# Mutating a nanobody against a bacterial MIP18 family-like protein

The target was a bacterial protein containing a MIP18 family-like domain, and the sequence used may represent just one domain of it. The nanobody's site was a largely hydrophobic helical face, together with neighbouring strand and loop residues.

Target sequence: MSEQALRERIQDIPDPCSCATGVPLGIGEMGLIESVKRTEGQVTVRLHITSPMCMMAAYFMREIEQRLLTVDGVTAVNVEFDHDLKWTPQDIEPEARQRLAARRITMLGGRLLPQDSAQRRS

Starting nanobody: EVQLVESGGRLVRTGGSLRLSCAASGSVSIIDAYGWFRQAPGKEREVVALILSESDLTWHADFVKGRFTISRDNAKNTVYLQMNSLKPEDTAVYYCAAADFGYHREYWGQGTQVTVSS

This is the structural model for those sequences.
């Protein structure tokens, strides 16, 4: 199975932040998957971190491991996180950005928020 | 409904070792993952290591790789952080955390101070 096919197995993992807003997006649409690499039975997935200091990194570890261990020949899964914080809201897929904007949702501090609460409204 | 109590933080010399413990109690069956975080004065809290409760898959931050190891004892509902080759920059309050992914709830311990002297 190609690395792109492995990526497709995990791209629909729901991003909990987007689901909480009522606009459910997968980690692929959110632009969170940096790379998927396979060496024999080992698959390594590297993700961007959008908001540091969050236990939700472990949620992604669980979902990725569970889905990729069902693939024939995969015996181990590693998940890595990119600490360089290279991710920006522009990494969200264009159609997904349109859906967020249609619901008046924007990104502030690595979190999806309604635009009213993301501005100077207390 | 989930309580976390850290212990084991103390003063150690550079190059020394220390094991932190986190005893979990209450509704521990809902916990999907545990983690260790640390916060030095004037700095943001940062993740040190994570462990999944079902599979025991672990992750460690690059700045501790090869030196720190997260582990669990399921029979005791206890999470550990074995800290070897300690450096002064490891000085921080260390926090145990747990997550219930289904309801996006996080639980935090009170923290335990680790101080590494020259």
């Amino acid at each position: 199975m190609s690395e792109q096919a492995l990526r497709e197995r995990i791209q629909d993992i729901p991003d909990p932040c987007s689901c909480a807003t009522g606009v459910p997006l997968g980690i692929g649409e959110m632009g969170l998957i940096e790379s998927v690499k396979r060496t024999e039975g080992q698959v390594t997935v590297r993700l961007h971190i959008t908001s540091p200091m969050c236990m939700m990194a472990a949620y992604f570890m669980r979902e990725i491991e569970q889905r990729l261990l069902t693939v024939d020949g995969v015996t181990a899964v590693n998940v890595e996180f990119d600490h360089d914080l290279k991710w920006t809201p522009q990494d969200i897929e264009p159609e997904a950005r349109q859906r967020l904007a249609a619901r008046r949702i924007t990104m502030l501090g690595g979190r999806l928020l309604p635009q009213d609460s993301a501005q100077r409204r207390s | 409904e989930v309580q976390l109590v850290e212990s084991g933080g103390r003063l150690v010399r550079t190059g020394g070792s220390l094991r932190l413990s986190c005893a979990a109690s209450g509704s521990v069956s809902i916990i999907d993952a545990y983690g260790w975080f640390r916060q030095a004065p004037g700095k943001e809290r940062e993740v040190v290591a994570l462990i999944l409760s079902e599979s025991d898959l672990t992750w460690h931050a690059d700045f501790v790789k090869g030196r720190f190891t997260i582990s669990r004892d399921n029979a005791k509902n206890t999470v550990y952080l074995q800290m070897n080759s300690l450096k002064p920059e490891d000085t921080a309050v260390y926090y145990c955390a747990a997550a219930d992914f289904g309801y996006h709830r996080e639980y935090w311990g009170q923290g335990t101070q680790v101080t590494v002297s020259s």

Every structure and binding outcome described here was computed rather than measured. Residues are numbered sequentially along each chain, not by an antibody scheme.

In the starting model, the nanobody's CDR2 loop lay over target Met61, while CDR3 and framework Phe37 gathered around target Met55. Target Arg62 and Glu65 supplied polar contacts. Each step mutated the running best, initially this starting design, and was judged against it.

## Step 1: leucine 50 to valine

Binder Leu50, in CDR2, rested against target Met55, Ala57, Ala58 and Met61. My read of the prediction for valine was a large loss in affinity. No reliable binding pose emerged, and the mutation was dropped. Valine is shorter and branches nearer the backbone, so it probably could not fill the same hydrophobic space.

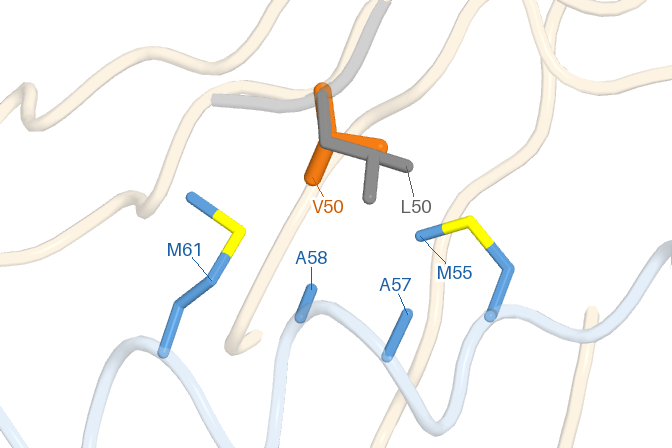
Leucine 50 (gray) to valine (orange), overlaid on the earlier pose, with target Met55, Ala57, Ala58 and Met61 in blue. These views use one predicted model apiece and draw its polar contacts as dashes; the text follows the consensus of the predictions, so the two can differ.

## Step 2: tyrosine 34 to isoleucine, histidine 104 to valine

Tyr34 in CDR1 grazed target Met55, and His104 in CDR3 leaned on target Pro16. According to the prediction, the pair made the binder far worse at holding the target. The nanobody could not be placed with confidence. Replacing two rings with branched side chains may have left gaps, though neither mutation was tested alone.

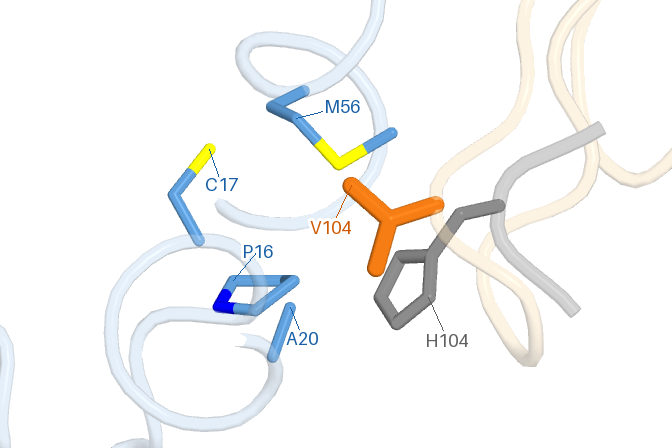
Histidine 104 to valine, with target Pro16, Cys17, Ala20 and Met56.

## Step 3: serine 55 to lysine

Ser55 in CDR2 formed a hydrogen bond with target Glu65. With lysine there, the complex was expected to form much less readily. No convincing pose was found. Although lysine can pair with glutamate, its long side chain may have overshot a partner already within serine's reach.

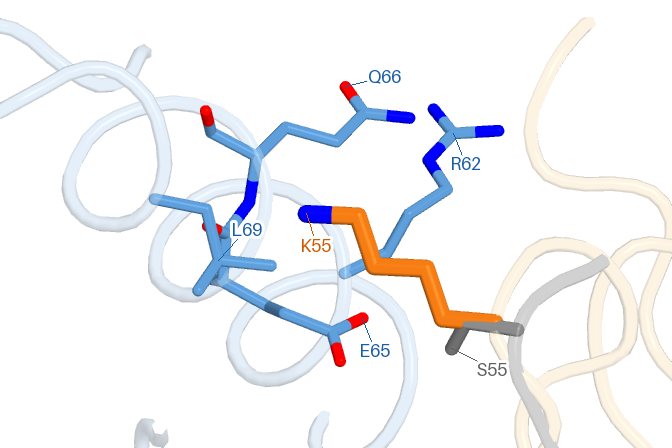
Serine 55 to lysine on the earlier pose, near target Arg62 and Glu65.

## Step 4: alanine 33 to arginine, alanine 98 to valine

Ala33 in CDR1 lightly touched target Met55 and Ala58, while Ala98 in CDR3 brushed the same methionine. I read the result as a large predicted loss in affinity. The model offered no dependable arrangement. One or both alanines may have occupied spaces too tight for larger residues.

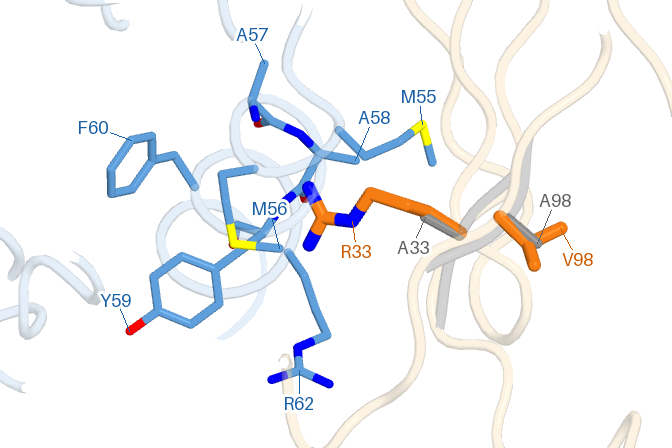
Alanine 33 to arginine and alanine 98 to valine on the earlier pose, near target Met55 and Ala58.

## Step 5: leucine 52 to isoleucine, glutamate 106 to methionine

Leu52 in CDR2 contacted target Ala58, Met61 and Arg62. Glu106 in CDR3 lay against target Met55 and hydrogen-bonded to its backbone. The prediction gave the double mutant a far weaker hold, and its placement was uncertain. Methionine cannot reproduce that hydrogen bond well, and isoleucine's different branching may also have hurt.

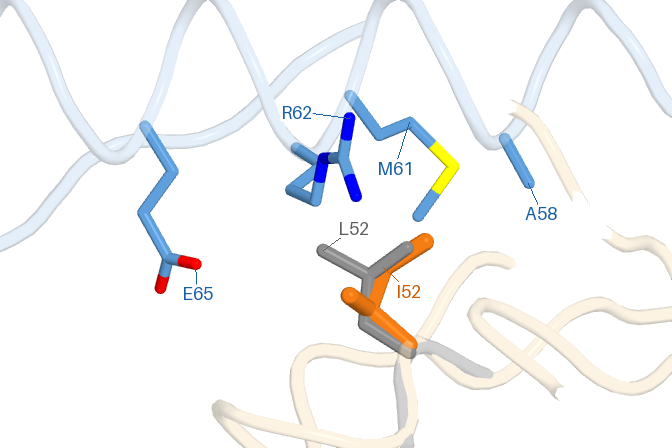
Leucine 52 to isoleucine on the earlier pose, near target Ala58, Met61 and Arg62.

## Step 6: aspartate 32 to tyrosine

Asp32 in CDR1 made a salt bridge with target Arg62. With tyrosine, the complex was predicted to form far less readily. No trustworthy pose remained. This single mutation suggested that the charge pair mattered, although the ring's bulk could also have interfered.

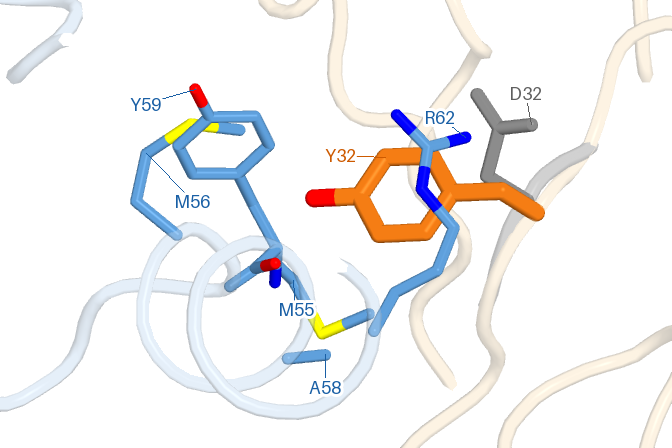
Aspartate 32 to tyrosine on the earlier pose, near target Tyr59 and Arg62.

## Step 7: alanine 99 to leucine, phenylalanine 101 to tyrosine

In CDR3, Ala99 sat against target Met55, and Phe101 covered target Met56, Ala58, Tyr59 and Arg62. My reading was a steep fall in predicted affinity. The binding geometry was unresolved. Leucine may have crowded target Met55, or tyrosine's hydroxyl may have lacked a partner.

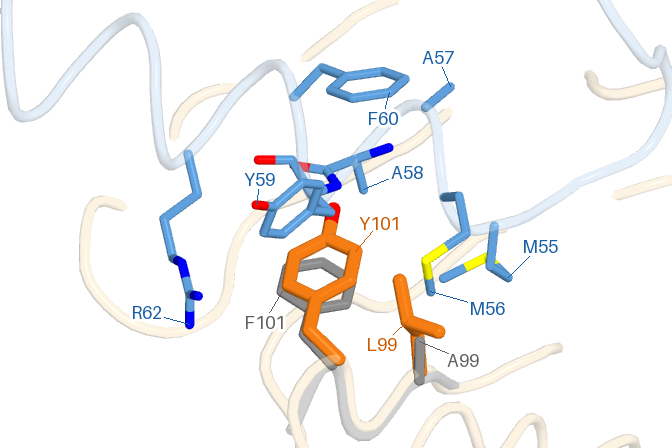
Alanine 99 to leucine and phenylalanine 101 to tyrosine on the earlier pose, near target Met55, Tyr59 and Arg62.

## Step 8: serine 29 to alanine, threonine 58 to alanine

Ser29 in CDR1 had no consistent target contact, and Thr58 in CDR2 only skimmed target Met61. According to the prediction, these mutations made the binder better at holding the target, and both entered the running best.

Binder Ala29 still had no steady partner, while binder Ala58 lightly touched target Met61 and Asn78. These contacts did not explain the gain, and neither mutation could be credited alone.

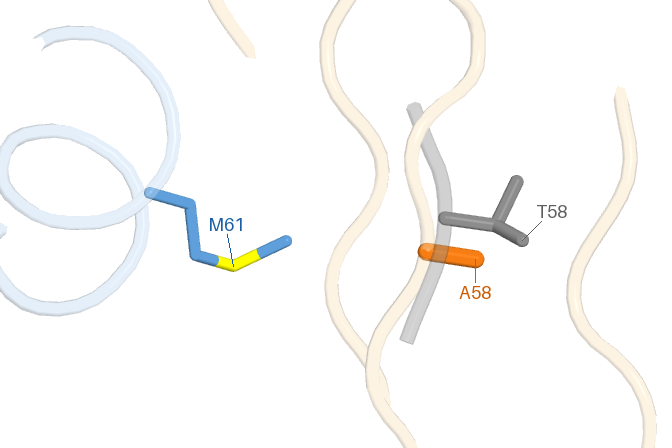
Threonine 58 to alanine, with target Met61.

## Step 9: leucine 52 to glutamate, serine 55 to histidine

Binder Leu52 lay across target Ala58, Met61 and Arg62, and binder Ser55 hydrogen-bonded to target Glu65. After both mutations, the complex was expected to form much less readily. No clear pose emerged. Glutamate probably brought charge into a hydrophobic contact, and histidine may have been too large to keep serine's bond.

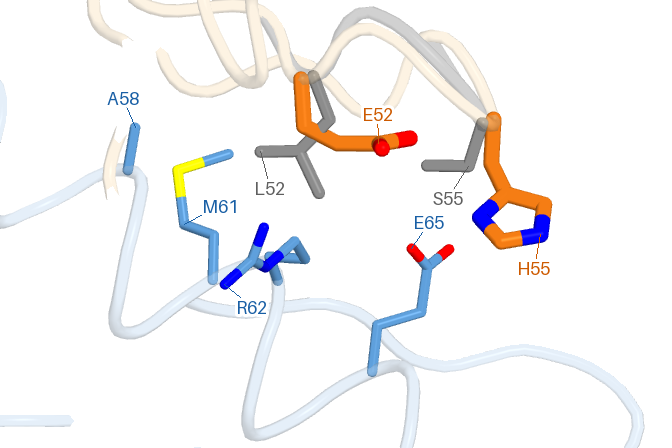
Leucine 52 to glutamate and serine 55 to histidine on the earlier pose, near target Met61, Arg62 and Glu65.

## Step 10: leucine 52 to aspartate, alanine 98 to arginine

Binder Leu52 covered the target helix around Met61, while binder Ala98 just reached target Met55. I took the prediction to mean a large loss in affinity. The nanobody had no reliable placement. Burying a charge costs favorable interactions with water, a penalty either new residue might have paid.

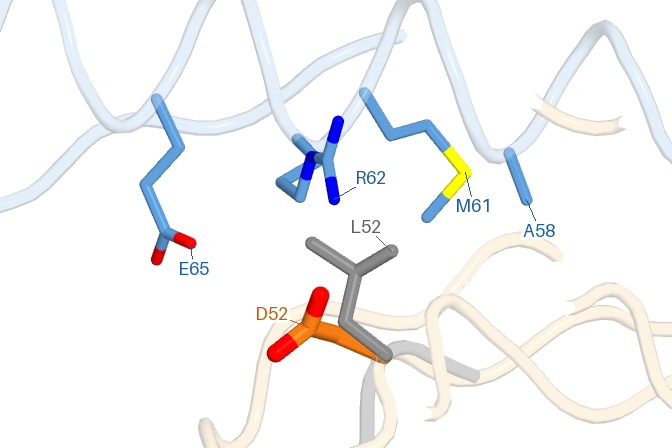
Leucine 52 to aspartate on the earlier pose, near target Ala58, Met61 and Arg62.

## Step 11: alanine 58 to leucine, phenylalanine 101 to methionine

In the running best, binder Ala58 grazed target Met61 and Asn78, and binder Phe101 rested on target Ala58, Tyr59 and Arg62. The pair was predicted to weaken the binder's hold and was not kept.

The nanobody adopted a different pose, in which its Leu58 had no steady contact and its Met101 met target Pro16, Cys17, Ala20 and Met53. Losing the aromatic ring may have loosened the original arrangement, but the leucine could have contributed too.

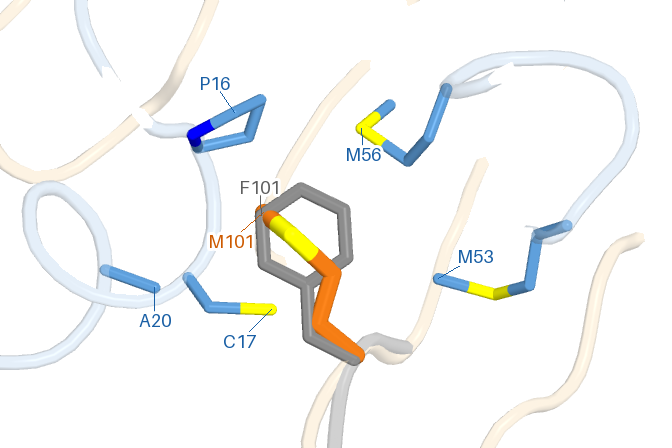
Phenylalanine 101 to methionine, with the old binder overlaid on the new pose, near target Pro16, Cys17, Ala20 and Met53.

## Step 12: tyrosine 34 to histidine, phenylalanine 101 to valine

Binder Tyr34 brushed target Met55, while binder Phe101 spanned target Ala58, Tyr59 and Arg62. The mutated complex was computed to form far less readily, with no credible pose. Valine was probably too small to cover the same surface, though histidine's share was unknown.

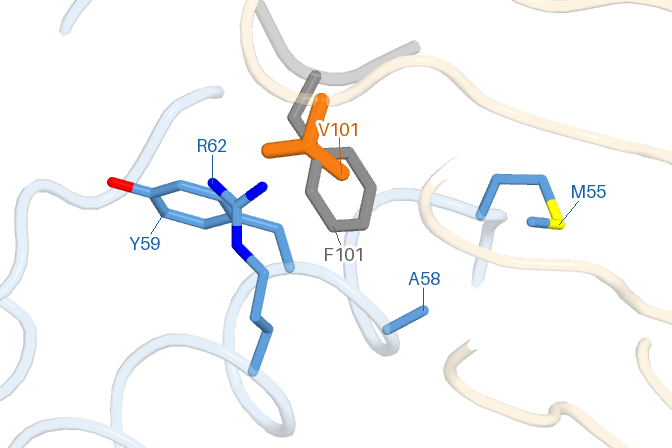
Phenylalanine 101 to valine on the earlier pose, near target Ala58, Tyr59 and Arg62.

## Step 13: alanine 33 to isoleucine

Binder Ala33 made only glancing contact with target Met55 and Ala58. My read on isoleucine was a large loss in predicted affinity. The model could not position the variant confidently. A light contact need not mean spare room, and isoleucine probably crowded the interface or the nanobody's own loops.

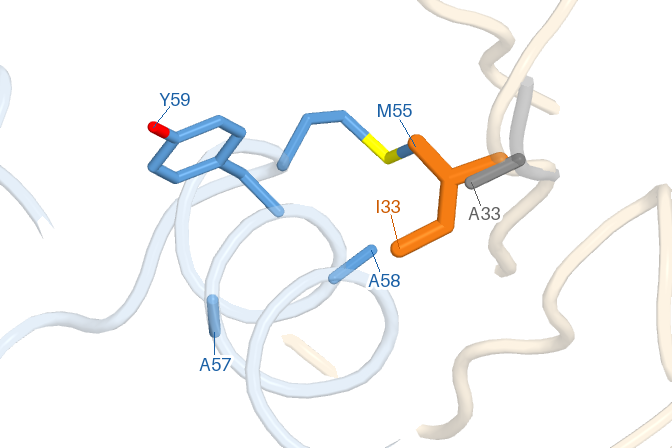
Alanine 33 to isoleucine on the earlier pose, near target Met55 and Ala58.

## Step 14: leucine 57 to isoleucine, phenylalanine 101 to leucine

Leu57 in CDR2 lay against target Met61 and Glu65, and binder Phe101 against target Ala58, Tyr59 and Arg62. In the prediction, the pair left the binder far worse at holding the target. No dependable pose was recovered. Both mutations preserved hydrophobic character, suggesting that shape mattered at one or both positions.

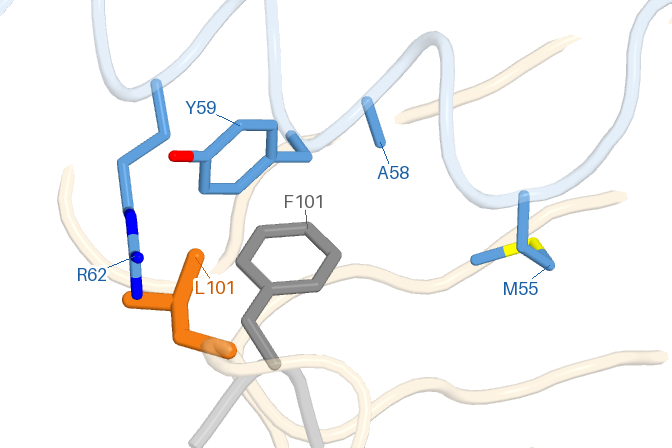
Phenylalanine 101 to leucine on the earlier pose, near target Ala58, Tyr59 and Arg62.

## Step 15: aspartate 32 to glutamate, tryptophan 59 to methionine

Binder Asp32 paired with target Arg62, while Trp59 in CDR2 contacted target Met53, Met61, Phe81 and His83. With both replaced, the complex was expected to assemble much less readily. Its geometry was uncertain. Methionine probably could not match tryptophan's broad surface, and glutamate's extra length may have misplaced the retained charge.

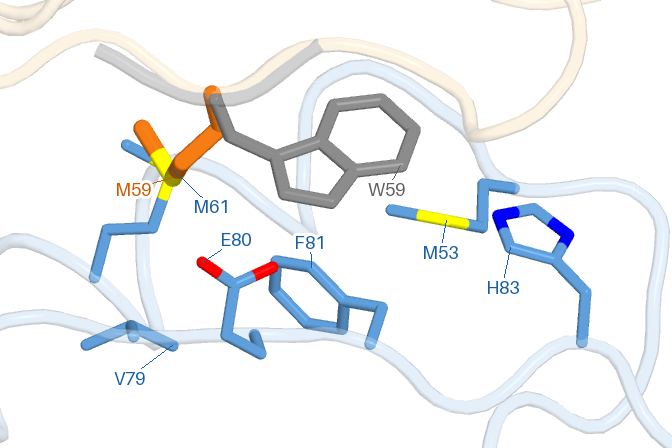
Tryptophan 59 to methionine on the earlier pose, near target Met53, Met61, Phe81 and His83.

## Step 16: tyrosine 34 to methionine, alanine 58 to serine

Binder Tyr34 skimmed target Met55, and binder Ala58 just reached target Met61 and Asn78. I read this as another large drop in predicted affinity. No reliable pose emerged. Such faint contacts did not explain the loss, although the tyrosine may have supported neighbouring binder loops.

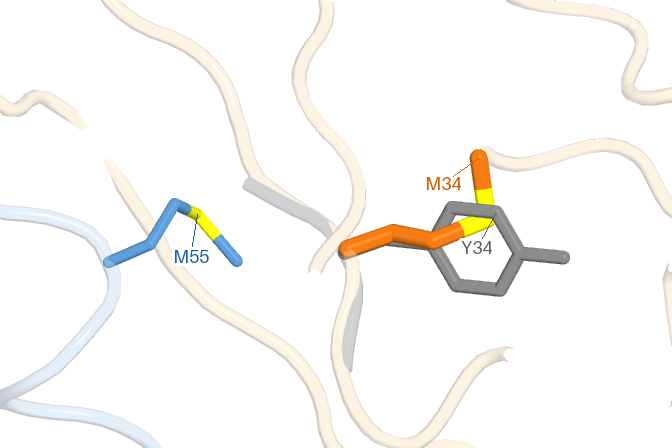
Tyrosine 34 to methionine on the earlier pose, near target Met55.

## Step 17: glycine 102 to aspartate

Gly102 in CDR3 had no lasting contact with the target. According to the prediction, aspartate improved the binder's hold, and it joined the two alanine mutations in the running best.

Binder Asp102 lightly touched target Arg62. Elsewhere, binder Glu106 regained the hydrogen bond to the target Met55 backbone seen in the starting design, and target Met53 now rested against binder Phe37 instead of binder Val47 and Trp59. No new salt bridge appeared, but a negative charge near the arginine may have helped, as might a less flexible loop.

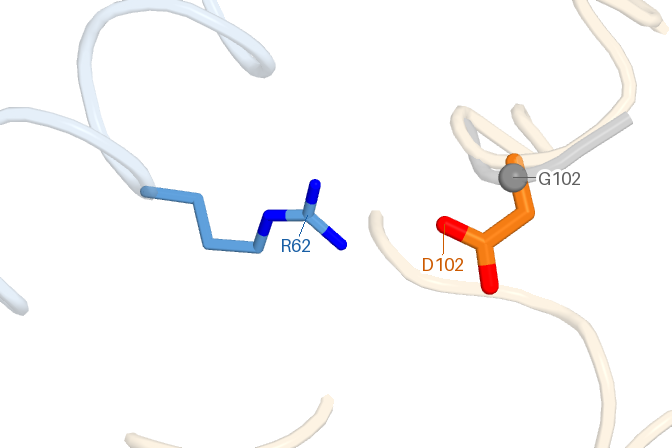
Glycine 102 to aspartate, with target Arg62.

## Step 18: alanine 33 to valine, leucine 57 to phenylalanine

Binder Ala33 grazed target Met55 and Ala58, and binder Leu57 leaned on target Met61 and Glu65. With both mutations, the complex was predicted to form about as readily, so the running best stayed unchanged.

The pose differed, however. Binder Val33 met target Met55 and Met56, while binder Phe57 lay against target Pro14, Cys19 and Tyr59. New hydrophobic contacts may have offset lost ones, so this did not show that either residue fitted the original pose.

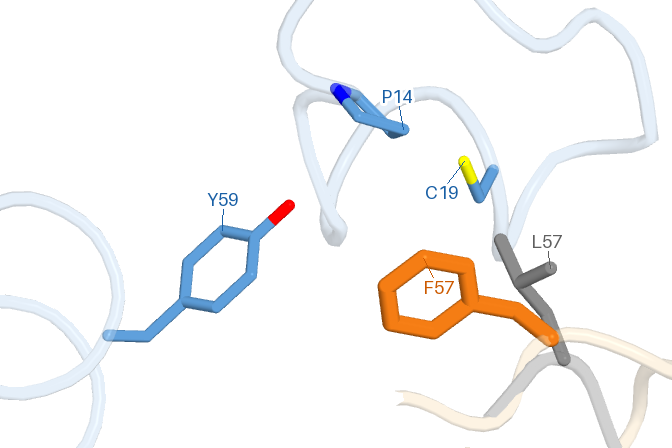
Leucine 57 to phenylalanine, with the old binder overlaid on the new pose, near target Pro14, Cys19 and Tyr59.

## Step 19: leucine 52 to isoleucine

Binder Leu52, which contacted target Ala58, Met61 and Arg62, now became isoleucine without an accompanying mutation. My read of the prediction was a loss in affinity, and the mutation was dropped. The pose changed, bringing binder Ile52 against target Pro16, Cys19 and Ala20. Branching next to the backbone probably suited the original helical patch less well.

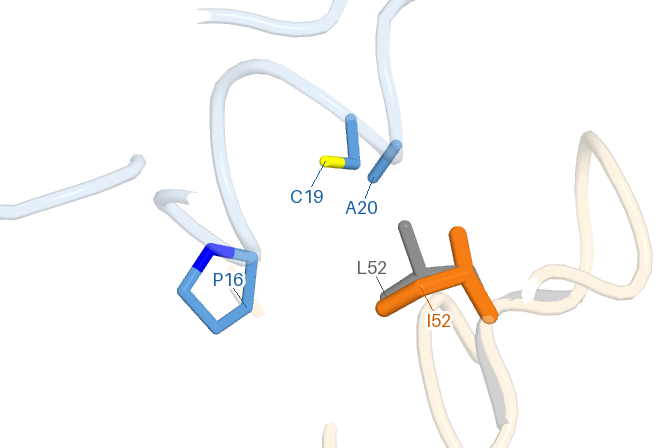
Leucine 52 to isoleucine, with the old binder overlaid on the new pose, near target Pro16, Cys19 and Ala20.

## The resulting design

The overall best came from step 17 and carried serine 29 to alanine, threonine 58 to alanine and glycine 102 to aspartate. It was predicted to bind far better than the starting nanobody, with moderate confidence in the modelled interface.

Final nanobody: EVQLVESGGRLVRTGGSLRLSCAASGSVAIIDAYGWFRQAPGKEREVVALILSESDLAWHADFVKGRFTISRDNAKNTVYLQMNSLKPEDTAVYYCAAADFDYHREYWGQGTQVTVSS

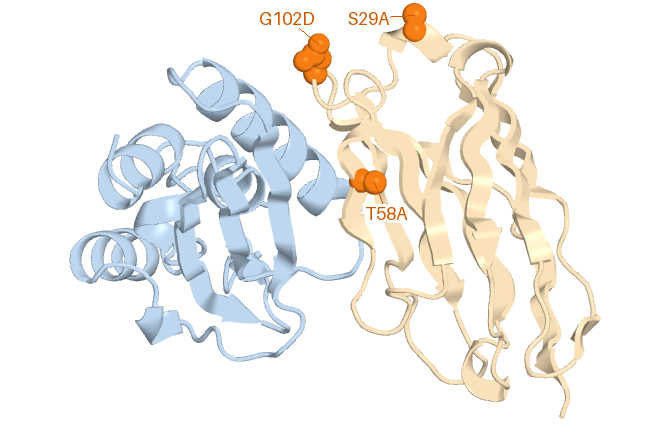
The final complex, with the target pale blue, the binder pale orange and the side chains that differ from the start as orange spheres.

## What this target wants from a binder

The predictions favored closely fitted hydrophobic cover for target Met55, Ala58 and Met61. On the binder, this meant leucines at 50, 52 and 57, aromatic rings at Phe37, Trp59 and Phe101, and small side chains at Ala97 and Ala99. Single mutations supported Leu50 and Leu52 most directly. Evidence for the rest came from paired mutations or, for Phe37 and Ala97, from contacts alone.

Around that core, the models favored binder Asp32 and Asp102 near target Arg62, a short hydrogen-bonding serine at binder position 55 facing target Glu65, and binder Glu106 reaching the target Met55 backbone. Alanines at binder positions 29 and 58 were favored as a pair.

The predictions argued against branching near the backbone at binder positions 50 and 52 and against large residues at 33. Less directly, they disfavored charge at binder position 52 and replacement of binder Tyr34 or Phe101. The predicted gains came from positions with little or no target contact, while the core side chains were left intact.